# Mutating a minibinder against a Streptomyces LamG-like domain

The target was a LamG-like jellyroll fold domain-containing protein from Streptomyces.

Target sequence: MDTAGSYTVSARVRLTDDAPAGPMTAISQGGEHGDAYKVRFDPETSSWDLVLAHADEPGAPETVLSRIEQPDGGFGVGHRVTVVHDASANEVSFYLDGVKYAEGGTAAFDAPWKSTGGLQLGRARTAEGWGEQLKGVVDSVYAYEGVLSETEIRQLP

Starting binder: MKDVVLVLDFDDKELVVEVDDEDEFVISPDGLTDKGLAGFLRAVFKEDHVTIYVDDEKVFEFEY

Modelled complex:
Amino acid sequence: MDTAGSYTVSARVRLTDDAPAGPMTAISQGGEHGDAYKVRFDPETSSWDLVLAHADEPGAPETVLSRIEQPDGGFGVGHRVTVVHDASANEVSFYLDGVKYAEGGTAAFDAPWKSTGGLQLGRARTAEGWGEQLKGVVDSVYAYEGVLSETEIRQLP
Amino acid sequence: MKDVVLVLDFDDKELVVEVDDEDEFVISPDGLTDKGLAGFLRAVFKEDHVTIYVDDEKVFEFEY
Repeated sequence: MDTAGSYTVSARVRLTDDAPAGPMTAISQGGEHGDAYKVRFDPETSSWDLVLAHADEPGAPETVLSRIEQPDGGFGVGHRVTVVHDASANEVSFYLDGVKYAEGGTAAFDAPWKSTGGLQLGRARTAEGWGEQLKGVVDSVYAYEGVLSETEIRQLP
Repeated sequence: MKDVVLVLDFDDKELVVEVDDEDEFVISPDGLTDKGLAGFLRAVFKEDHVTIYVDDEKVFEFEY
């Protein structure tokens, strides 16, 4: 999937560690130094974050969209995370269980780049190699070239 | 703890498991297409092993 163009990526993720030591990445796609997108759970803020580096470079600026979770952090039943990049609109959107925040659920994003890597489950690329290892389950993965509507996103199984 | 990633290669219709940059395993499930994966893939990441299911059938397991 070309991360410089429009795309929609969705997955279900369930955490199996209720006291993680650091962030855990469910899905990502990137290059040698960072991720064109990643979705991670951050235990410090108790949030699911969509993070997009603006370039495949150490220290590149990032766009972050966060969804604050209940204290269980998605432990137990899990959540569907969905990322939409609309290249024609220069926007990214982050959905949790088919819903995005009215404020902060969409952000302007005009620095997309084509990843050299494929869709990855369970890790993110960091400056120090693979990091943010998931302790959990990822399933029901969908990757589309293009923008799914909110109705289509809510209908993902 | 080991570093584990599952990579979905839609162009080659492969799943690639990498462990600590030392081991690489390639899996070619029938359900993977160049347009994406249907929702029948499940990847379970544990501290000491990874398990991958396709259509509820275990297709890969590795202890580390």

Nothing here was measured: all structures and binding effects were computational predictions.

## Step 1: L41→V + F45→M

With L41→V + F45→M in place, predicted binding fell sharply, and the starting design remained the running best. Binder L41 had made a backbone hydrogen bond with target S140, while F45 had rested against target L121, G122 and L134. The variant could not be placed reliably. Flexible methionine may have filled that hydrophobic patch less well than a ring, though neither mutation was tested alone.

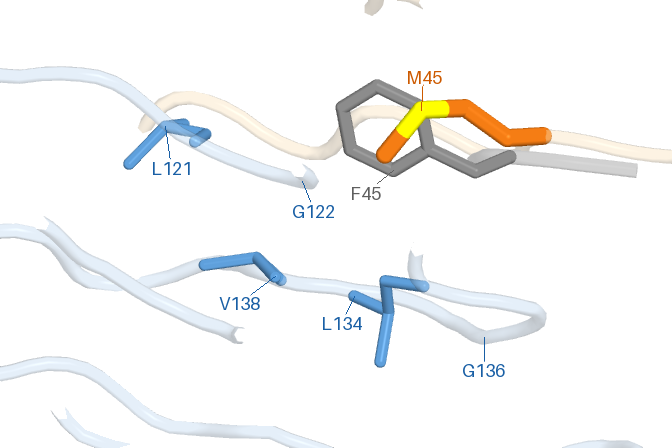
F45→M overlaid on the earlier pose, with the old side chain gray, the new one orange and target residues, including L121, G122 and L134, blue. The close-ups each come from a single predicted structure, whose polar contacts are dashed; some don't hold up in repeat predictions, and the text doesn't count them.

## Step 2: G39→Y + R42→N

The G39→Y + R42→N variant was predicted to bind far more weakly than the running best, with no dependable docking geometry. Binder R42 had lain against target V137 and formed a salt bridge with D139, which neutral asparagine could not reproduce. Tyrosine may also have crowded the binder loop beside target S140–Y142.

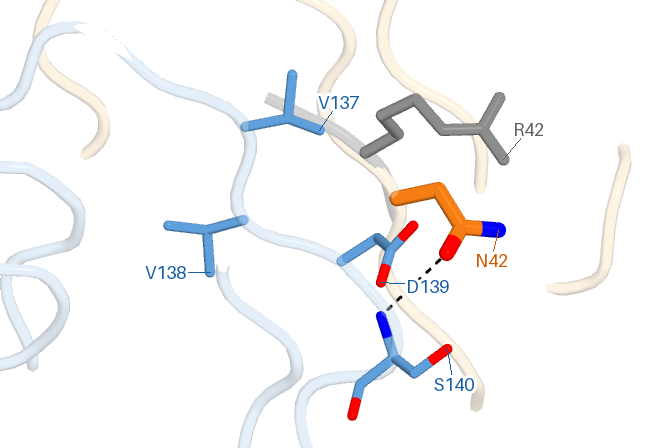
R42→N beside target V137, V138, D139 and S140.

## Step 3: R42→I + A43→V

Carrying R42→I + A43→V, the binder formed a much weaker modelled interaction than the running best, and its placement was uncertain. Both new residues generally suit strands, but isoleucine offered target D139 no charge. Valine may have been too bulky where binder A43 had paired with the backbone of target V138.

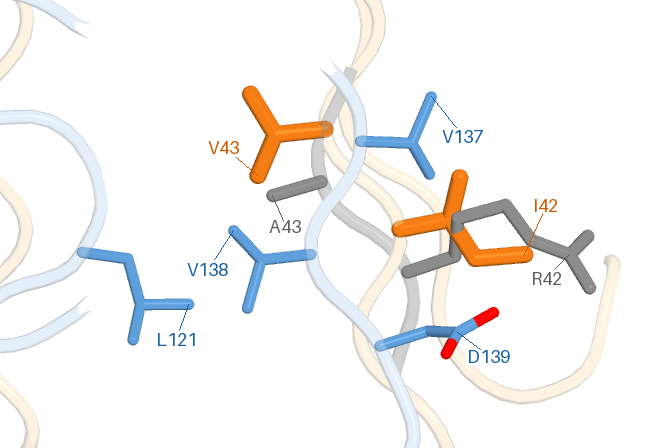
R42→I + A43→V overlaid on the earlier pose near target L121, V137, V138 and D139.

## Step 4: D3→M + V4→Y

Once the binder acquired D3→M + V4→Y, the complex was computed to be far less stable, leaving no trustworthy contacts. Binder D3 had formed a salt bridge with target R123 and touched W130, while binder V4 had only grazed the surface. The lost charge pair or the added bulk could have contributed.

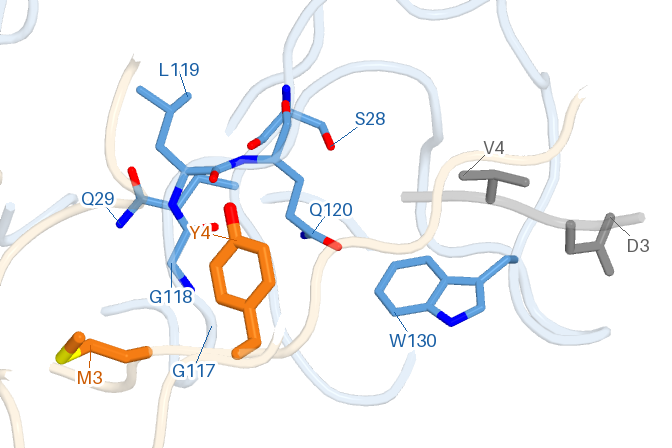
D3→M + V4→Y overlaid on the earlier pose, with target residues including Q29, Q120 and W130.

## Step 5: F10→W + L41→V

With F10→W + L41→V, predicted binding dropped steeply, and no clear binding mode emerged. Binder F10 had nestled against target L119 and A143, where tryptophan may have been too large. However, L41→V also appeared in step 1 and could have contributed both times.

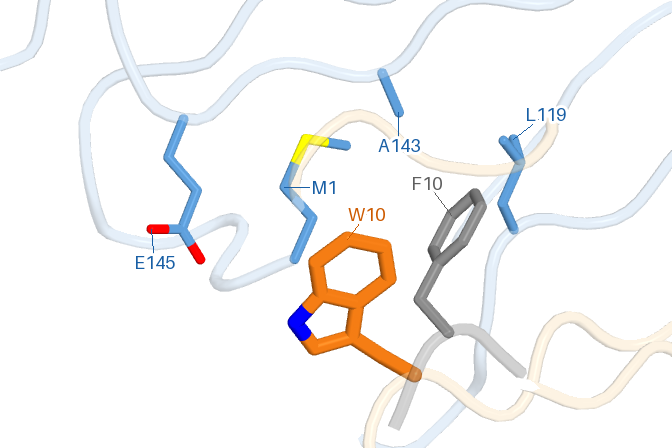
F10→W overlaid on the earlier pose near target M1, L119, A143 and E145.

## Step 6: L8→V + R42→S

The L8→V + R42→S variant was expected to bind far more weakly, and its position on the target was unresolved. Binder L8 had contacted target L119 and L121, which the shorter valine might have struggled to reach. Serine lacked arginine's length and its charge for target D139.

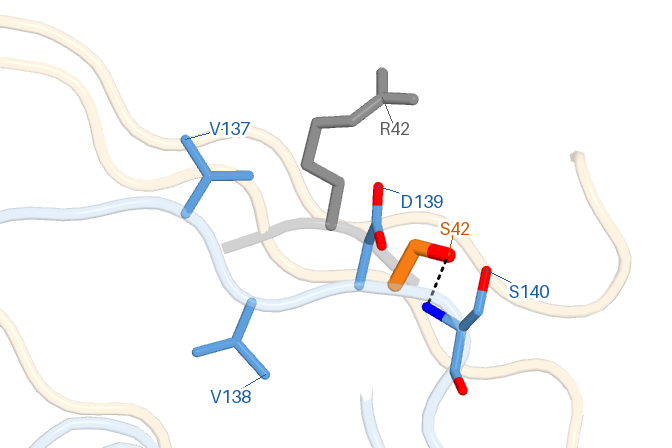
R42→S beside target V137, V138, D139 and S140.

## Step 7: V5→G + E18→R

Carrying V5→G + E18→R, the binder formed a stronger predicted interaction and became the running best. Glycine gave up valine's packing against target Q120 and R123, and R18 merely brushed R123, where E18 had made no lasting contact. The benefit may have been indirect: binder D3 and D20 gained backbone hydrogen bonds to target R123, and binder L8 shifted its packing from target L119 to V141.

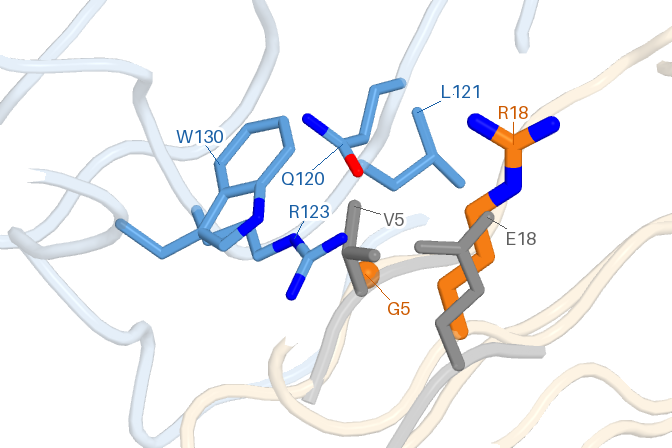
V5→G + E18→R near target Q120, L121, R123 and W130.

## Step 8: V4→L + F10→V

After V4→L + F10→V, the modelled complex was much less stable than the running best. Binder position 4 lost its backbone hydrogen bond to target Q133. Valine at 10 scarcely reached target A143 and no longer met L119, suggesting that it was too small for that patch.

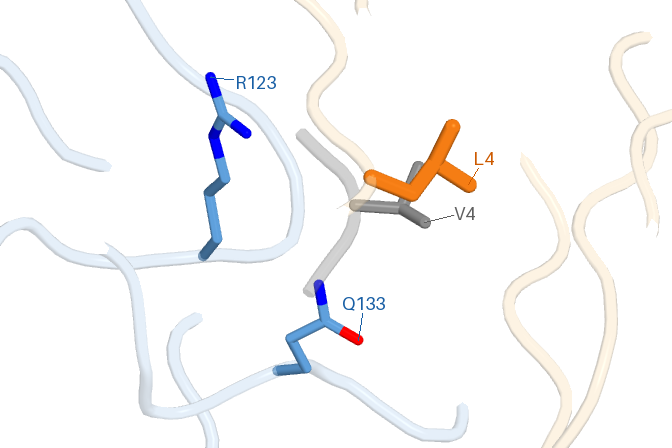
V4→L near target R123 and Q133.

## Step 9: K2→N + R18→N

With K2→N + R18→N in place, computed binding fell. Binder position 2 lost a glancing contact with target Q133. N18 gained packing and a hydrogen bond with target R123, but binder D3 and D20 lost their backbone bonds to that arginine, apparently a poor exchange.

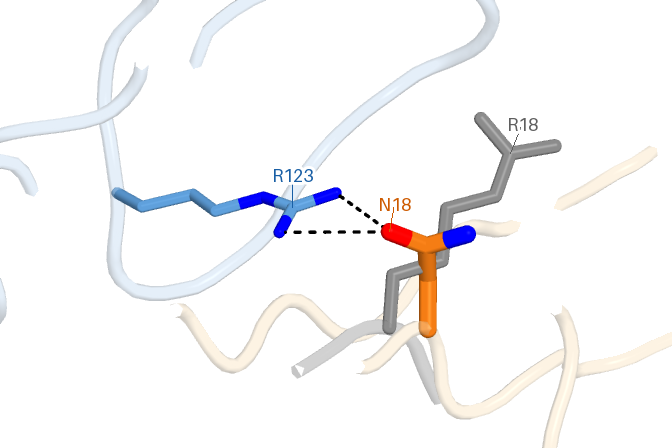
R18→N beside target R123.

## Step 10: G36→A + A43→Q

The G36→A + A43→Q variant showed far weaker predicted binding and had no credible docked structure. Binder G36 and A43 had made backbone hydrogen bonds with target A143 and V138, respectively. As in step 3, a larger side chain may have obstructed backbone pairing, or the loop may have needed glycine's flexibility.

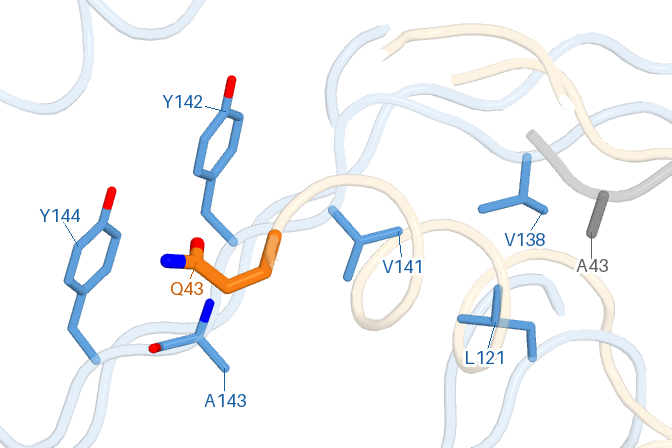
A43→Q overlaid on the earlier pose, with target residues including L121, V138 and V141.

## Step 11: L37→F + E47→D

Carrying L37→F + E47→D, the binder made a stronger modelled interaction, and both mutations were kept. F37 lay against target Y142 as leucine had, perhaps benefiting from contact between aromatic rings. The shorter D47 lost glutamate's salt bridge to target K135. Elsewhere, binder D20 gained a backbone hydrogen bond to target W130, and D21 a salt bridge with target R125.

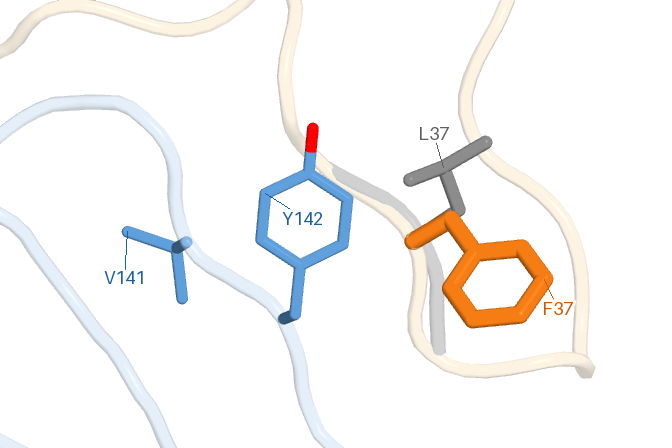
L37→F beside target V141 and Y142.

## Step 12: L6→V + D34→K

When the binder acquired L6→V + D34→K, the predicted complex became more stable, giving a new running best. V6 preserved leucine's backbone pairing and packing with target L121, while K34 came just within reach of target M1. The gain may have come from binder K35 newly pairing with the backbone of target E145, and from binder F10 and F37 reaching target M1 and V141, respectively.

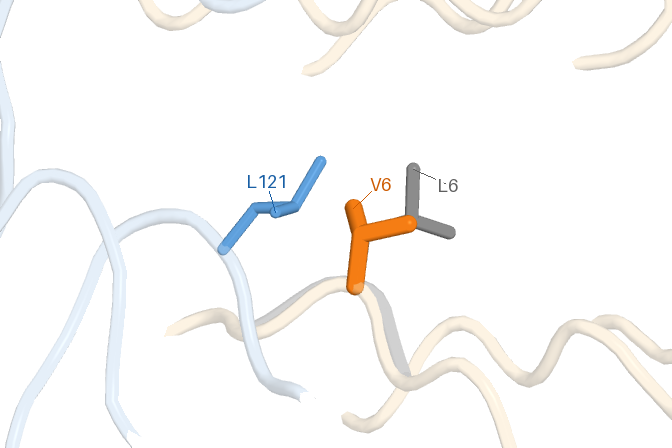
L6→V beside target L121.

## Step 13: D3→K + D20→N

With D3→K + D20→N in place, predicted binding rose, and both mutations were carried forward. Both positions kept their backbone hydrogen bonds to target R123. K3 extended its packing from target W130 to G131, and binder K34 gained a backbone bond with target M1. Two acids had been removed near an arginine, so backbone contacts probably mattered more here than opposite charges.

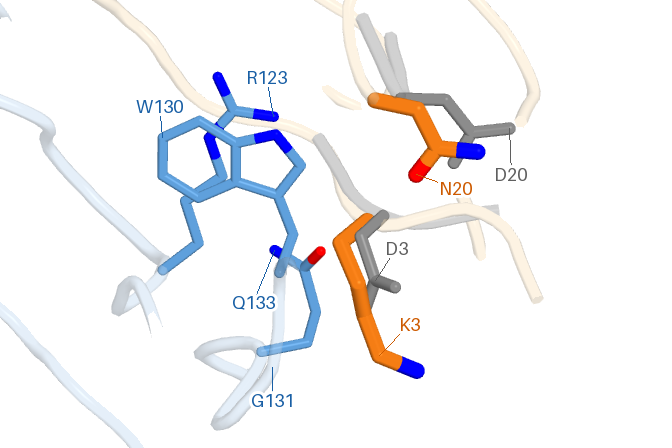
D3→K + D20→N near target R123, W130, G131 and Q133.

## Step 14: K3→I + V4→A

The K3→I + V4→A variant was predicted to bind much more weakly than the running best. A4 retained the backbone hydrogen bond to target Q133, but I3 replaced the one to target R123 with packing. Binder N20 also lost its backbone bonds to target R123 and W130, despite gaining a different bond to R123. Branched isoleucine may have shifted these loops.

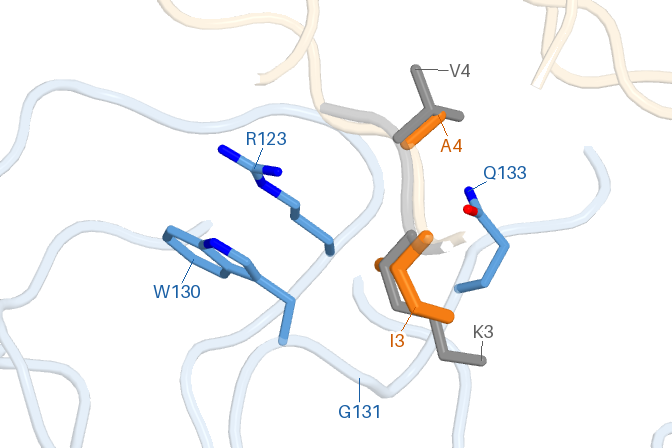
K3→I + V4→A near target R123, W130, G131 and Q133.

## Step 15: R18→Y + K46→F

Carrying R18→Y + K46→F, the binder formed a far weaker computed interaction. Tyrosine removed a positive charge near target R123, and binder D47 gained a salt bridge with target K135. Against that, binder positions 46, 20 and 64 lost contacts with target T16, W130 and Q133, respectively. These mixed changes did not clearly explain so large a drop.

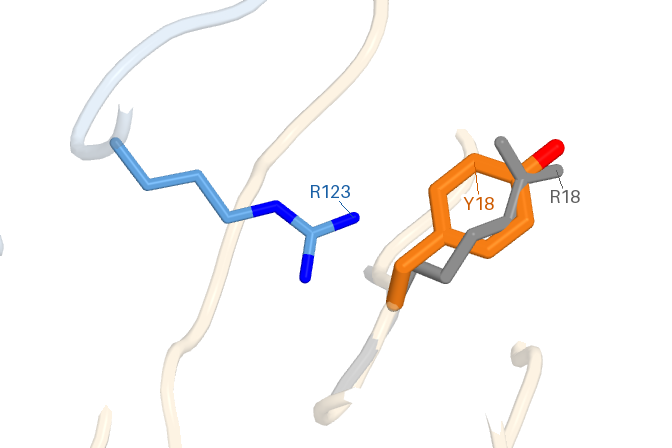
R18→Y beside target R123.

## Step 16: N20→D + R42→K

After N20→D + R42→K, the complex was predicted to be far less stable. Binder K42 still lay against target V137 and D139 but made no salt bridge, suggesting that arginine's reach and forked tip mattered beyond its charge. D20 lost the backbone bond to target W130, although earlier running bests had accommodated aspartate there.

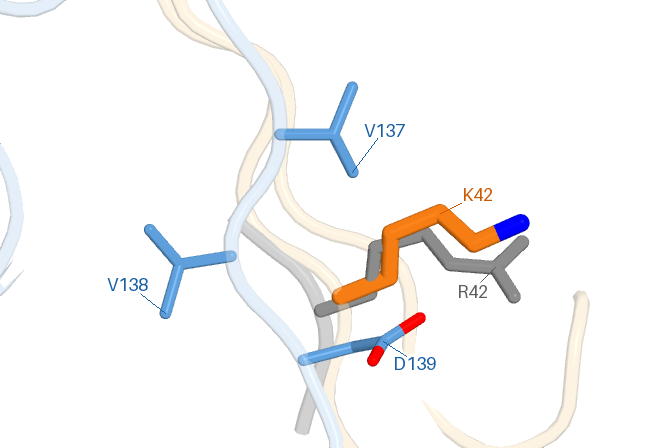
R42→K beside target V137, V138 and D139.

## Step 17: K3→M + L8→Y

With K3→M + L8→Y, modelled binding fell sharply. Binder M3 kept lysine's contacts and added target Q133, whereas Y8 kept its backbone bond to target L119 but lost the packing. Backbone bonds to target M1 and E145 and the salt bridge to D139 also disappeared, possibly because the larger tyrosine displaced the binder.

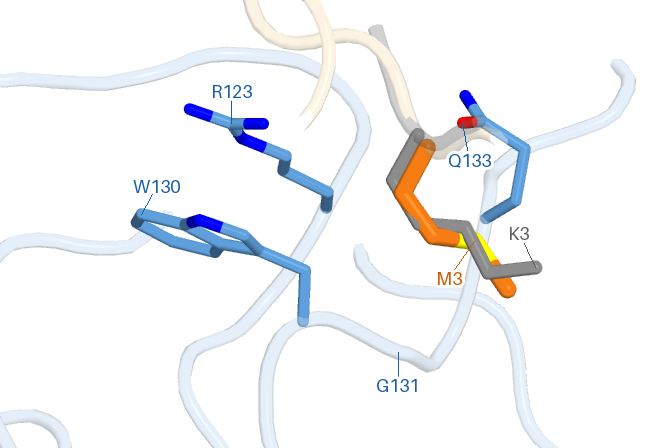
K3→M near target R123, W130, G131 and Q133.

## The overall best and what the target wants

The best design came from step 13 and was predicted to bind far better than the start. It carried D3→K + V5→G + L6→V + E18→R + D20→N + D34→K + L37→F + E47→D.

Final binder: MKKVGVVLDFDDKELVVRVNDEDEFVISPDGLTKKGFAGFLRAVFKDDHVTIYVDDEKVFEFEY

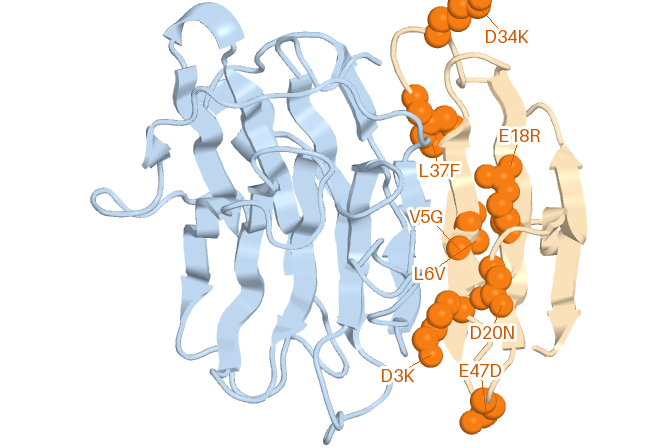
The final complex, with the target pale blue, the binder pale orange and side chains that differ from the start as orange spheres.

The predictions favored extensive backbone pairing. Binder V6 and L8 paired with target L121 and L119, binder A43 and F45 with target V138 and G136, and binder K34, K35 and F37 with target M1, E145 and A143. Binder K3, V4 and N20 added backbone hydrogen bonds around target R123, W130 and Q133.

Among side chains, they favored arginine at binder position 42 for target D139, phenylalanines at 10, 37 and 45 for hydrophobic patches, moderate aliphatic residues at 6 and 8, and small residues at 36, 39 and 43. Because mutations came in pairs, these individual preferences remained inferences. The changes to avoid appeared to be replacing R42, even with lysine, resizing L8, F10 or F45, enlarging the small positions, and trading backbone hydrogen bonds near target R123 for side-chain contacts.